Nanobody variants against ribosomal protein eL14

A valine in a helix of the target, large ribosomal subunit protein eL14, lay where all three CDR loops of the starting nanobody met.

Target sequence: MVIPEIGRVCVKKTGREAGRRCVVVDTIDKNFVLVTGPRNVTGVRRRRCNVDHLEPTELKLPIKRGADDETVAEALTKALGKELPAEKAEKPAAKKPARKRKRKTEGEGEA

Starting nanobody: QVQLVESGGGLVQPGGSLRLSCAASGFTSSTYRITLMGWFRQAPGQGLEAVAAILVYPGITYYADSVKGRFTISRDNSKNTLYLQMNSLRAEDTAVYYCAAINAMAPYSDDNNAYWGQGTLVTVSS

Modelled complex:
Amino acid sequence: MVIPEIGRVCVKKTGREAGRRCVVVDTIDKNFVLVTGPRNVTGVRRRRCNVDHLEPTELKLPIKRGADDETVAEALTKALGKELPAEKAEKPAAKKPARKRKRKTEGEGEA
Amino acid sequence: QVQLVESGGGLVQPGGSLRLSCAASGFTSSTYRITLMGWFRQAPGQGLEAVAAILVYPGITYYADSVKGRFTISRDNSKNTLYLQMNSLRAEDTAVYYCAAINAMAPYSDDNNAYWGQGTLVTVSS
């Protein structure tokens, strides 16, 4: 449990946006920060968020306090573009994915 | 089903140019939204390397340092087609190039968070 720093990419824990990434853009007080996805990137709107509802990730964006959504979108685009290789290190062959993790999804294994 | 299909690869001499295309199909606007698209490459014996990415709206781009000034990513909003213009090609650019798309509206752990094409081979050789 920590107050995420400016630029920290977090995952929302609760609500409609649960599971989606957002970025801390300002610190309001010990309990609340301002976050944005931005909405056009992650679906999370710019708003106050209780720090207890955020799970910080190891990714931190090089933004300044109060960065606008366009600045955040650019930084996040760069960071997510780099992150995809780790998630796809073993691109599925024509038919092998699915049994483990992610890309899976062979068609439908009907089980 | 969501599909991404790359084309435009081939053999080219150093200093030459190629234009890659990625046609995206199978998306339903009510269920999936692609918010980020990009190009990745894998040289023989290497891991995947991010080359360039573009945020679908408003079109913010990212480039790896190794390709800045030589490659240009763009897309045609009306056709759901992503492009990579590759100029001043070098032997080091030889790789299979993959198109990828991220549905950032889906939860991060969802298998539908990212989609990949089959790849197109680019060979730069004298």

That valine, Val41, touched binder Thr35, Leu55 and Ala104. On one side of it, CDR3 hydrogen-bonded to target Gly19 and Arg20; on the other, CDR1, CDR2 and the framework covered the target helix bearing Thr77 and Leu80 and the loop beyond. Numbering is sequential along each chain and follows no antibody scheme. All structures and binding effects were computed, not measured. Each mutant was made from the incumbent, the best design up to that point, and compared with it.

1. Y62V/Y115F changed a CDR2 tyrosine that rested on target Lys78 and Lys82 and a CDR3 tyrosine with no steady target contact. Predicted affinity held level, and the starting design remained the incumbent. Val62 met target Thr77 in a shifted pose, while binder Met105 lost its backbone hydrogen bond to target Arg20. Gains and losses may have cancelled.

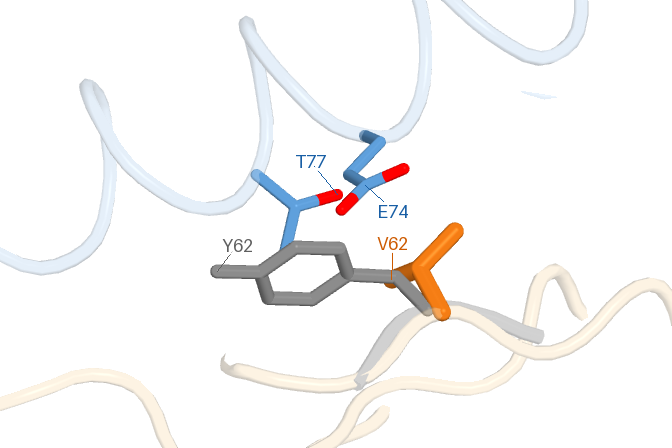
Y62V near target Glu74 and Thr77, with the old binder laid onto the new pose, the old side chain gray, the new one orange and target residues blue. Here and below, any dashes link polar atoms that lie close in one sampled model; the text goes by what most predictions agree on, which may be fewer bonds.

2. Y108P replaced a CDR3 tyrosine that touched target Arg21, hydrogen-bonded to Glu87 and paired its backbone with that of Gly19. There was no clear change in predicted affinity, and the edit was left behind. The pose moved, setting Pro108 against target Val11 and Arg21. Proline has no amide hydrogen, and the Gly19 bond disappeared, as did the bond from binder Met105 to target Arg20. New nonpolar contact perhaps compensated.

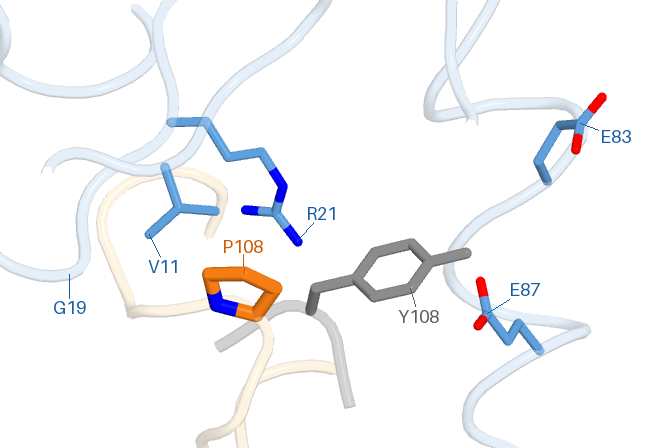
Y108P with target Val11, Gly19, Arg21, Glu83 and Glu87.

3. A104L enlarged the CDR3 alanine that sat against target Val41. Predicted affinity rose sharply, and this mutant became the incumbent. Leu104 kept Val41 and also reached target Arg21 and Leu80, probably filling a space that a methyl group could not span. As the pose adjusted, binder Ile60 gained target Thr77, Thr35 let go of Val41, and Tyr57 lost its backbone hydrogen bond to Asn40. The added hydrophobic burial apparently outweighed those losses.

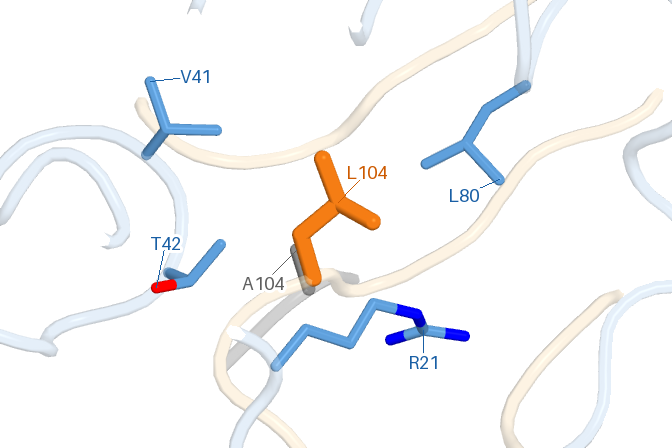
A104L among target Arg21, Val41, Thr42 and Leu80.

4. G38S added a small polar side chain at a CDR1 position that had no lasting contact with the target. Predicted affinity stayed about the same, so the incumbent stood. The pose shifted, but Ser38 only grazed target Leu84, presumably too lightly to matter.

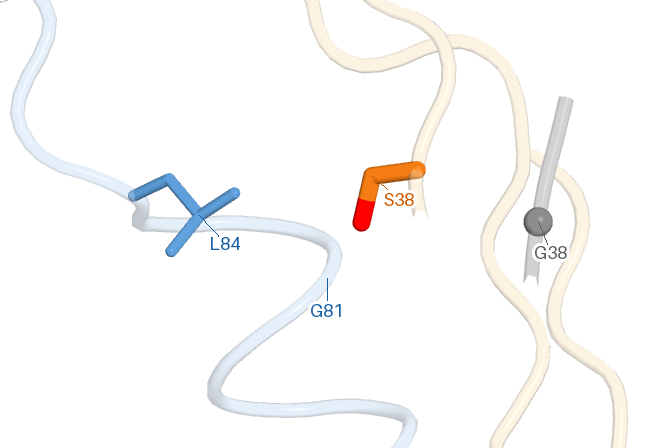
G38S beside target Gly81 and Leu84.

5. N103E/Y108Q altered CDR3 at Asn103, which had no steady target partner, and at Tyr108, which now lay on target Val11 and Arg21 and retained its backbone bond to Gly19. Predicted affinity fell steeply, and both edits were dropped. No reliable pose emerged from which to read contacts. Since proline had been tolerated at 108, albeit in the starting design, loss of the ring need not be the cause; the new charge at 103 could also have disturbed the loop.

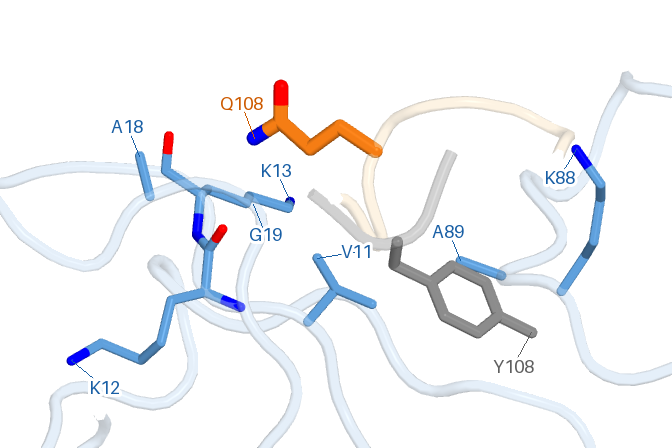
Y108Q, with the mutant laid onto the earlier design's pose, near target Val11, Lys12, Lys13, Ala18 and Gly19.

6. L36G/A101T removed the CDR1 side chain lying against target Thr77 and Leu80 and enlarged a CDR3 alanine with no persistent target contact. The result was a large fall in predicted affinity, leaving the incumbent in place. This mutant could not be placed on the target with confidence. Losing the leucine's hydrophobic cover of the helix is a plausible cause, although the effect of Thr101 was not separated from it.

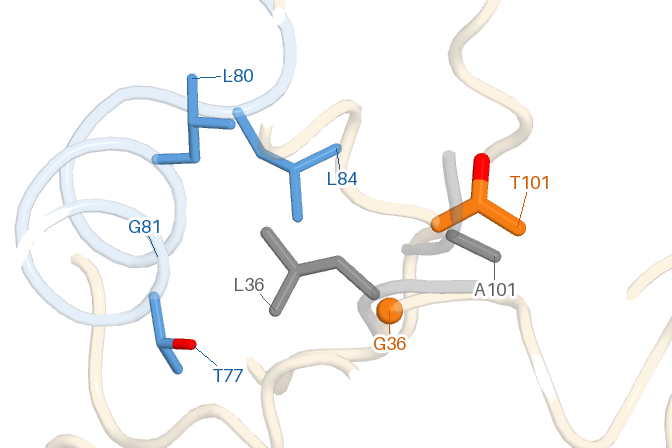
L36G/A101T, with the mutant laid onto the earlier design's pose, near target Thr77, Leu80, Gly81 and Leu84.

7. A106N put an amide in place of a CDR3 alanine that just brushed target Arg21. Predicted affinity fell a long way, and alanine was retained. Asn106 found no steady partner, the pose moved, and binder Trp116 came off target Pro85. These contacts hardly explain so large an effect; possibly the loop needed a small residue here to hold its shape.

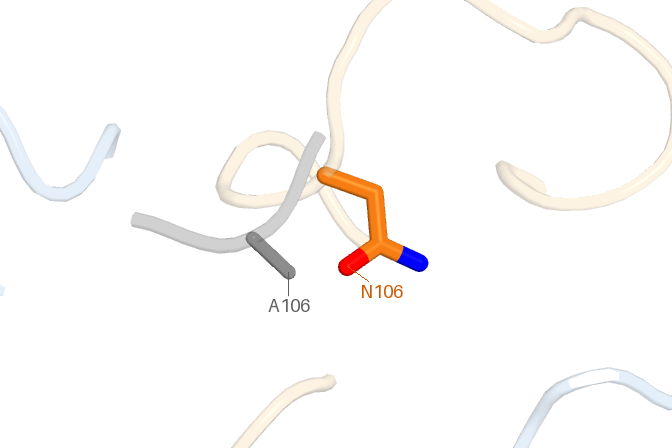
A106N, with no target residue close enough to be drawn.

8. M105R introduced a positive charge at the CDR3 methionine that touched target Val41 and Thr42 and made a backbone hydrogen bond to Arg20. Predicted affinity scarcely moved, and the edit was not kept. Arg105 still lay on Thr42, but brought its charge close to that of Arg20, while binder Tyr98 picked up target Pro92. Arginine's long aliphatic stem may have stood in for methionine well enough to offset any repulsion.

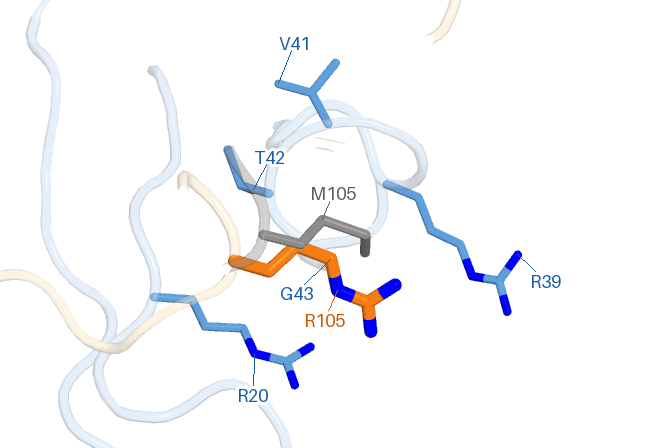
M105R with target Arg20, Arg39, Val41, Thr42 and Gly43.

9. L104I exchanged the leucine bridging target Arg21, Val41 and Leu80 for its isomer. Predicted affinity fell, so leucine stayed. Ile104 held Val41 and Leu80 but no longer reached Arg21. With size and hydrophobicity nearly equal, shape is the likely explanation: isoleucine branches closer to the backbone and seems to have fitted this space less well.

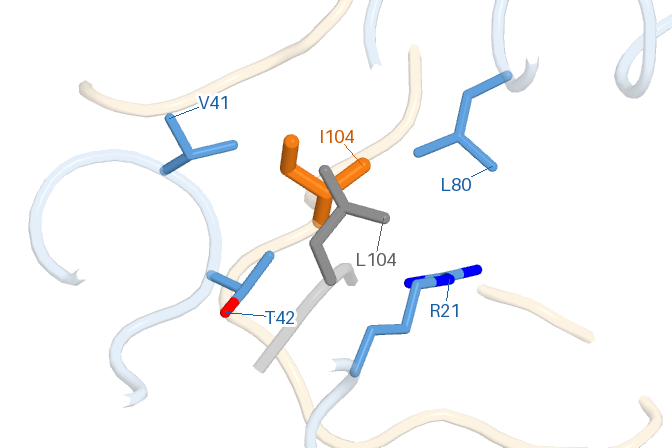
L104I among target Arg21, Val41, Thr42 and Leu80.

10. A53M lengthened a CDR2 alanine that was in marginal contact with target Gly81. The mutant roughly matched the incumbent in predicted affinity and did not replace it. Met53 settled on Gly81, and in the altered pose binder Ala50 and Leu55 gained target Gly81 and Ala73, respectively. However, binder Ile60, Tyr62 and Leu104 lost their respective contacts with target Thr77, Lys82 and Arg21. The extra bulk seems merely to have redistributed the packing.

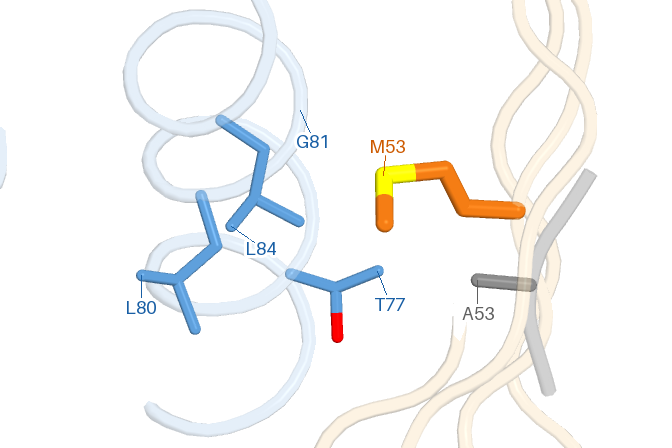
A53M near target Thr77, Leu80, Gly81 and Leu84.

11. I34M/N113W changed a CDR1 isoleucine with no steady target contact and a CDR3 asparagine that skimmed target Arg21. Predicted affinity rose, and both edits joined A104L in the incumbent. In a shifted pose, Met34 lay on target Asn40 and Val41, and Trp113 hydrogen-bonded to the backbone of target Glu83. Binder Asn112 also bonded to Glu83, although Leu104 lost target Leu80. Anchoring CDR3 to that target loop may have helped, but neither edit was tested alone.

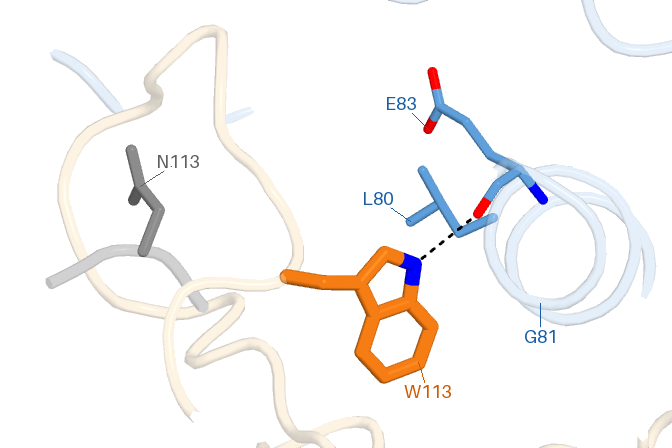
N113W near target Leu80, Gly81 and Glu83, with the old binder laid onto the new pose.

12. Y108F took the hydroxyl off the tyrosine that now contacted target Val11, Arg21 and Thr57 and shared a backbone hydrogen bond with Gly19. Predicted affinity was essentially unchanged, and tyrosine stayed. Phe108 reproduced all those interactions, suggesting that the hydroxyl contributed little in this pose.

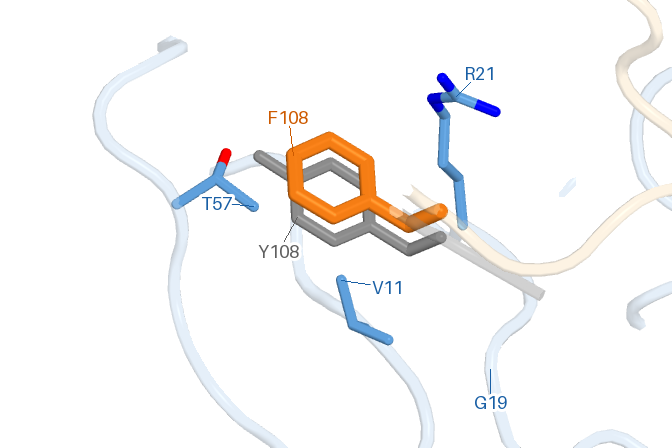
Y108F with target Val11, Gly19, Arg21 and Thr57.

13. A114G deleted the methyl group of a CDR3 alanine that had no stable contact with the target. The incumbent was kept, as predicted affinity neither rose nor fell appreciably. Gly114 was equally unengaged, and any added backbone flexibility appeared to cost little.

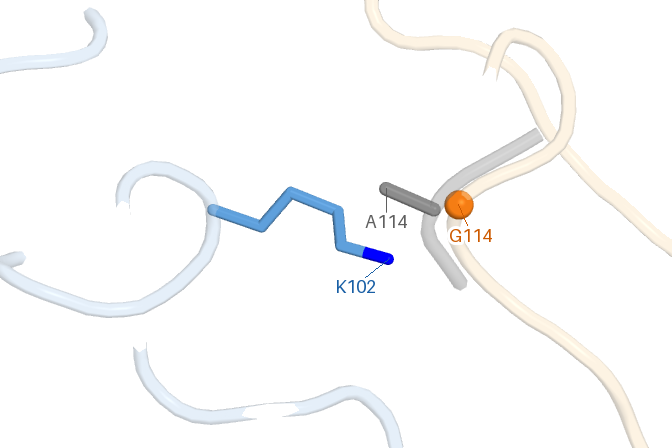
A114G with target Lys102.

14. Y57D substituted a short acid for a CDR2 tyrosine that only grazed target Asn40. This made little difference to predicted affinity and was not carried forward. Asp57 met Asn40 just as lightly. The position probably lay far enough toward the solvent to accept very different chemistry.

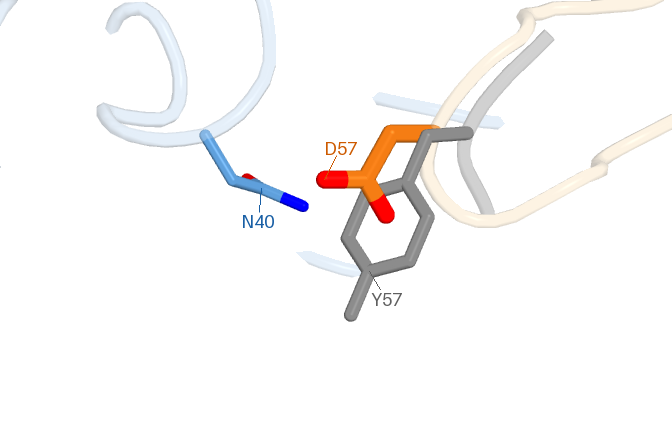
Y57D beside target Asn40.

15. L55E/Y115N placed an acid at the CDR2 leucine resting on target Val41 and an amide at a CDR3 tyrosine with no regular target partner. Predicted affinity fell heavily, and the pair was discarded. The pose changed, leaving Glu55 with only a glancing contact to target Thr77 and Asn115 still unengaged. A carboxylate is costly to bury against valine, which makes L55E the likelier cause, though position 115 had previously been shown to tolerate only another aromatic ring.

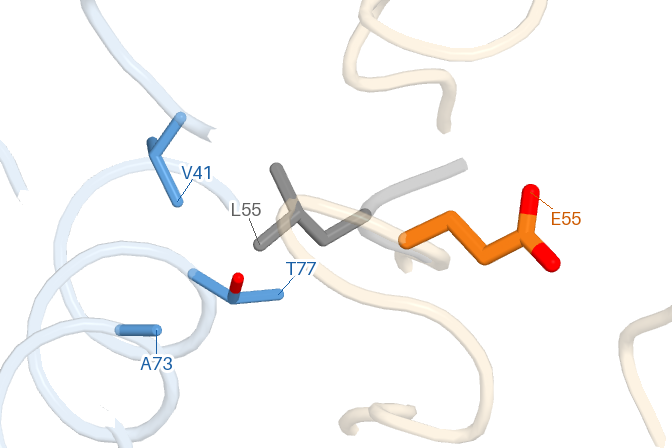
L55E near target Val41, Ala73 and Thr77.

16. I60V shortened the CDR2 isoleucine lying along target Ala73, Glu74 and Thr77. Predicted affinity remained level, and the incumbent kept isoleucine. Val60 held Glu74 and Thr77 without Ala73, while binder Met105 gained packing against target Arg20. The smaller branched side chain apparently covered enough of the helix.

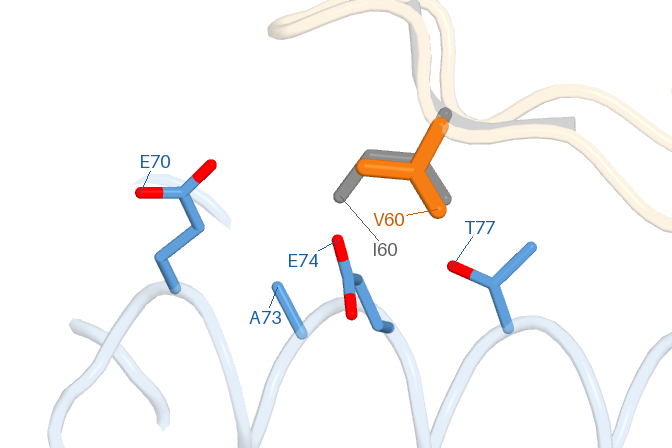
I60V with target Glu70, Ala73, Glu74 and Thr77.

17. M34G stripped away the CDR1 side chain that touched target Asn40 and Val41. A rise in predicted affinity made this mutant the incumbent. Gly34 scarcely reached either residue, but binder Leu104 regained target Leu80, Met105 gained Asn40, and Leu48 gained Pro92. Less bulk or a freer backbone may have let the neighbouring loop seat better. This also hints, without proving it, that Trp113 drove the gain in mutant 11.

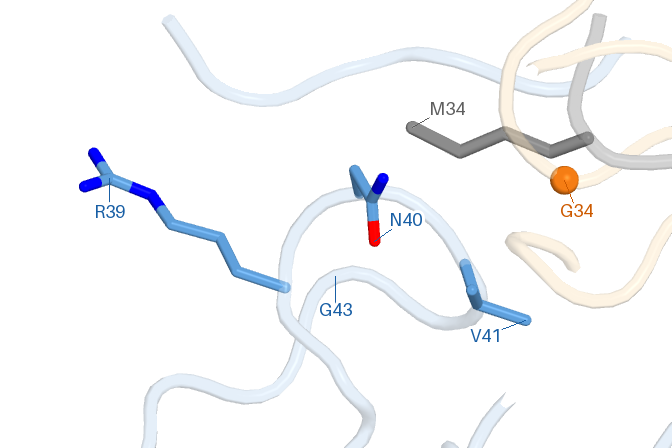
M34G near target Arg39, Asn40, Val41 and Gly43.

18. P107N/A114V changed a CDR3 proline in faint contact with target Gly19 and the unengaged alanine at 114. Predicted affinity showed no real change, and neither edit was adopted. Asn107 sat more closely on Gly19, Val114 found no steady partner, and the shifted pose separated binder Leu48 from target Pro92. These small peripheral changes may have balanced out.

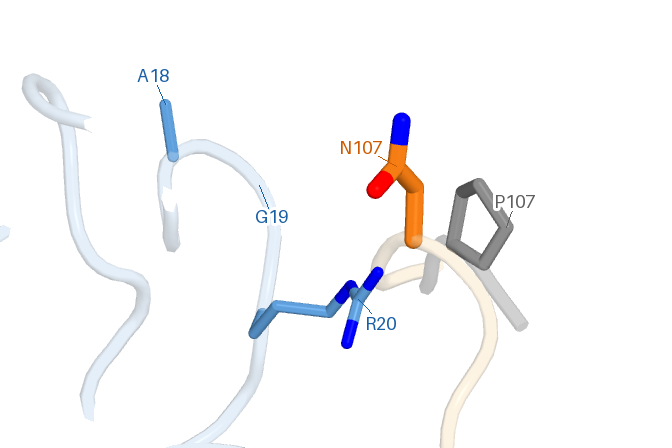
P107N beside target Ala18, Gly19 and Arg20.

The best design overall was mutant 17, which differed from the start by I34G/A104L/N113W. Its predicted affinity was far above that of the starting nanobody, and its interface was modelled with confidence.

Final nanobody: QVQLVESGGGLVQPGGSLRLSCAASGFTSSTYRGTLMGWFRQAPGQGLEAVAAILVYPGITYYADSVKGRFTISRDNSKNTLYLQMNSLRAEDTAVYYCAAINLMAPYSDDNWAYWGQGTLVTVSS

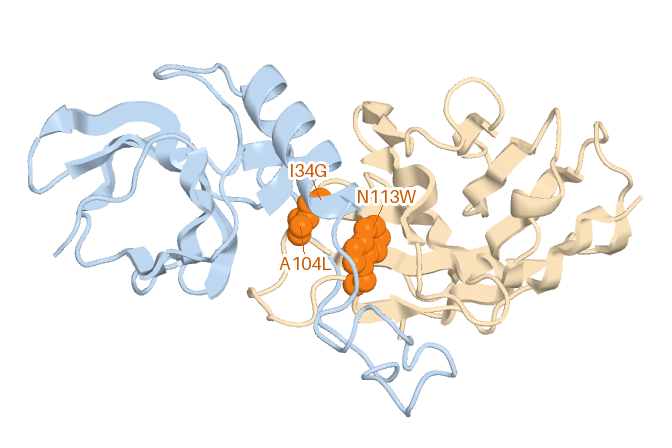
The whole final complex, with the target pale blue, the binder pale orange and the side chains that differ from the start as orange spheres.

For this target, the predictions favored a closely fitted hydrophobic core around its Val41 and Leu80. The clearest preference was for leucine at binder position 104, which linked those residues to target Arg21 and outranked both alanine and isoleucine. Binder Leu36 and Leu55 flanked it and are probably best kept nonpolar, although the evidence came from paired edits. At position 34, glycine was preferred to methionine despite making less contact itself.

Around that core, the favored design used hydrogen bonds from CDR3: the backbones of Met105 and Tyr108 to target Arg20 and Gly19, Asn112 to target Arg21 and Glu83, and Trp113 to the target backbone at Leu80 and Glu83. Either tyrosine or phenylalanine served at binder position 108, isoleucine or valine served at 60, and positions 57 and 114 were permissive. The predictions argued against asparagine in place of the small Ala106, and against the pairs that removed the side chain at 36, put an acid at 55, or combined an acid at 103 with glutamine at 108.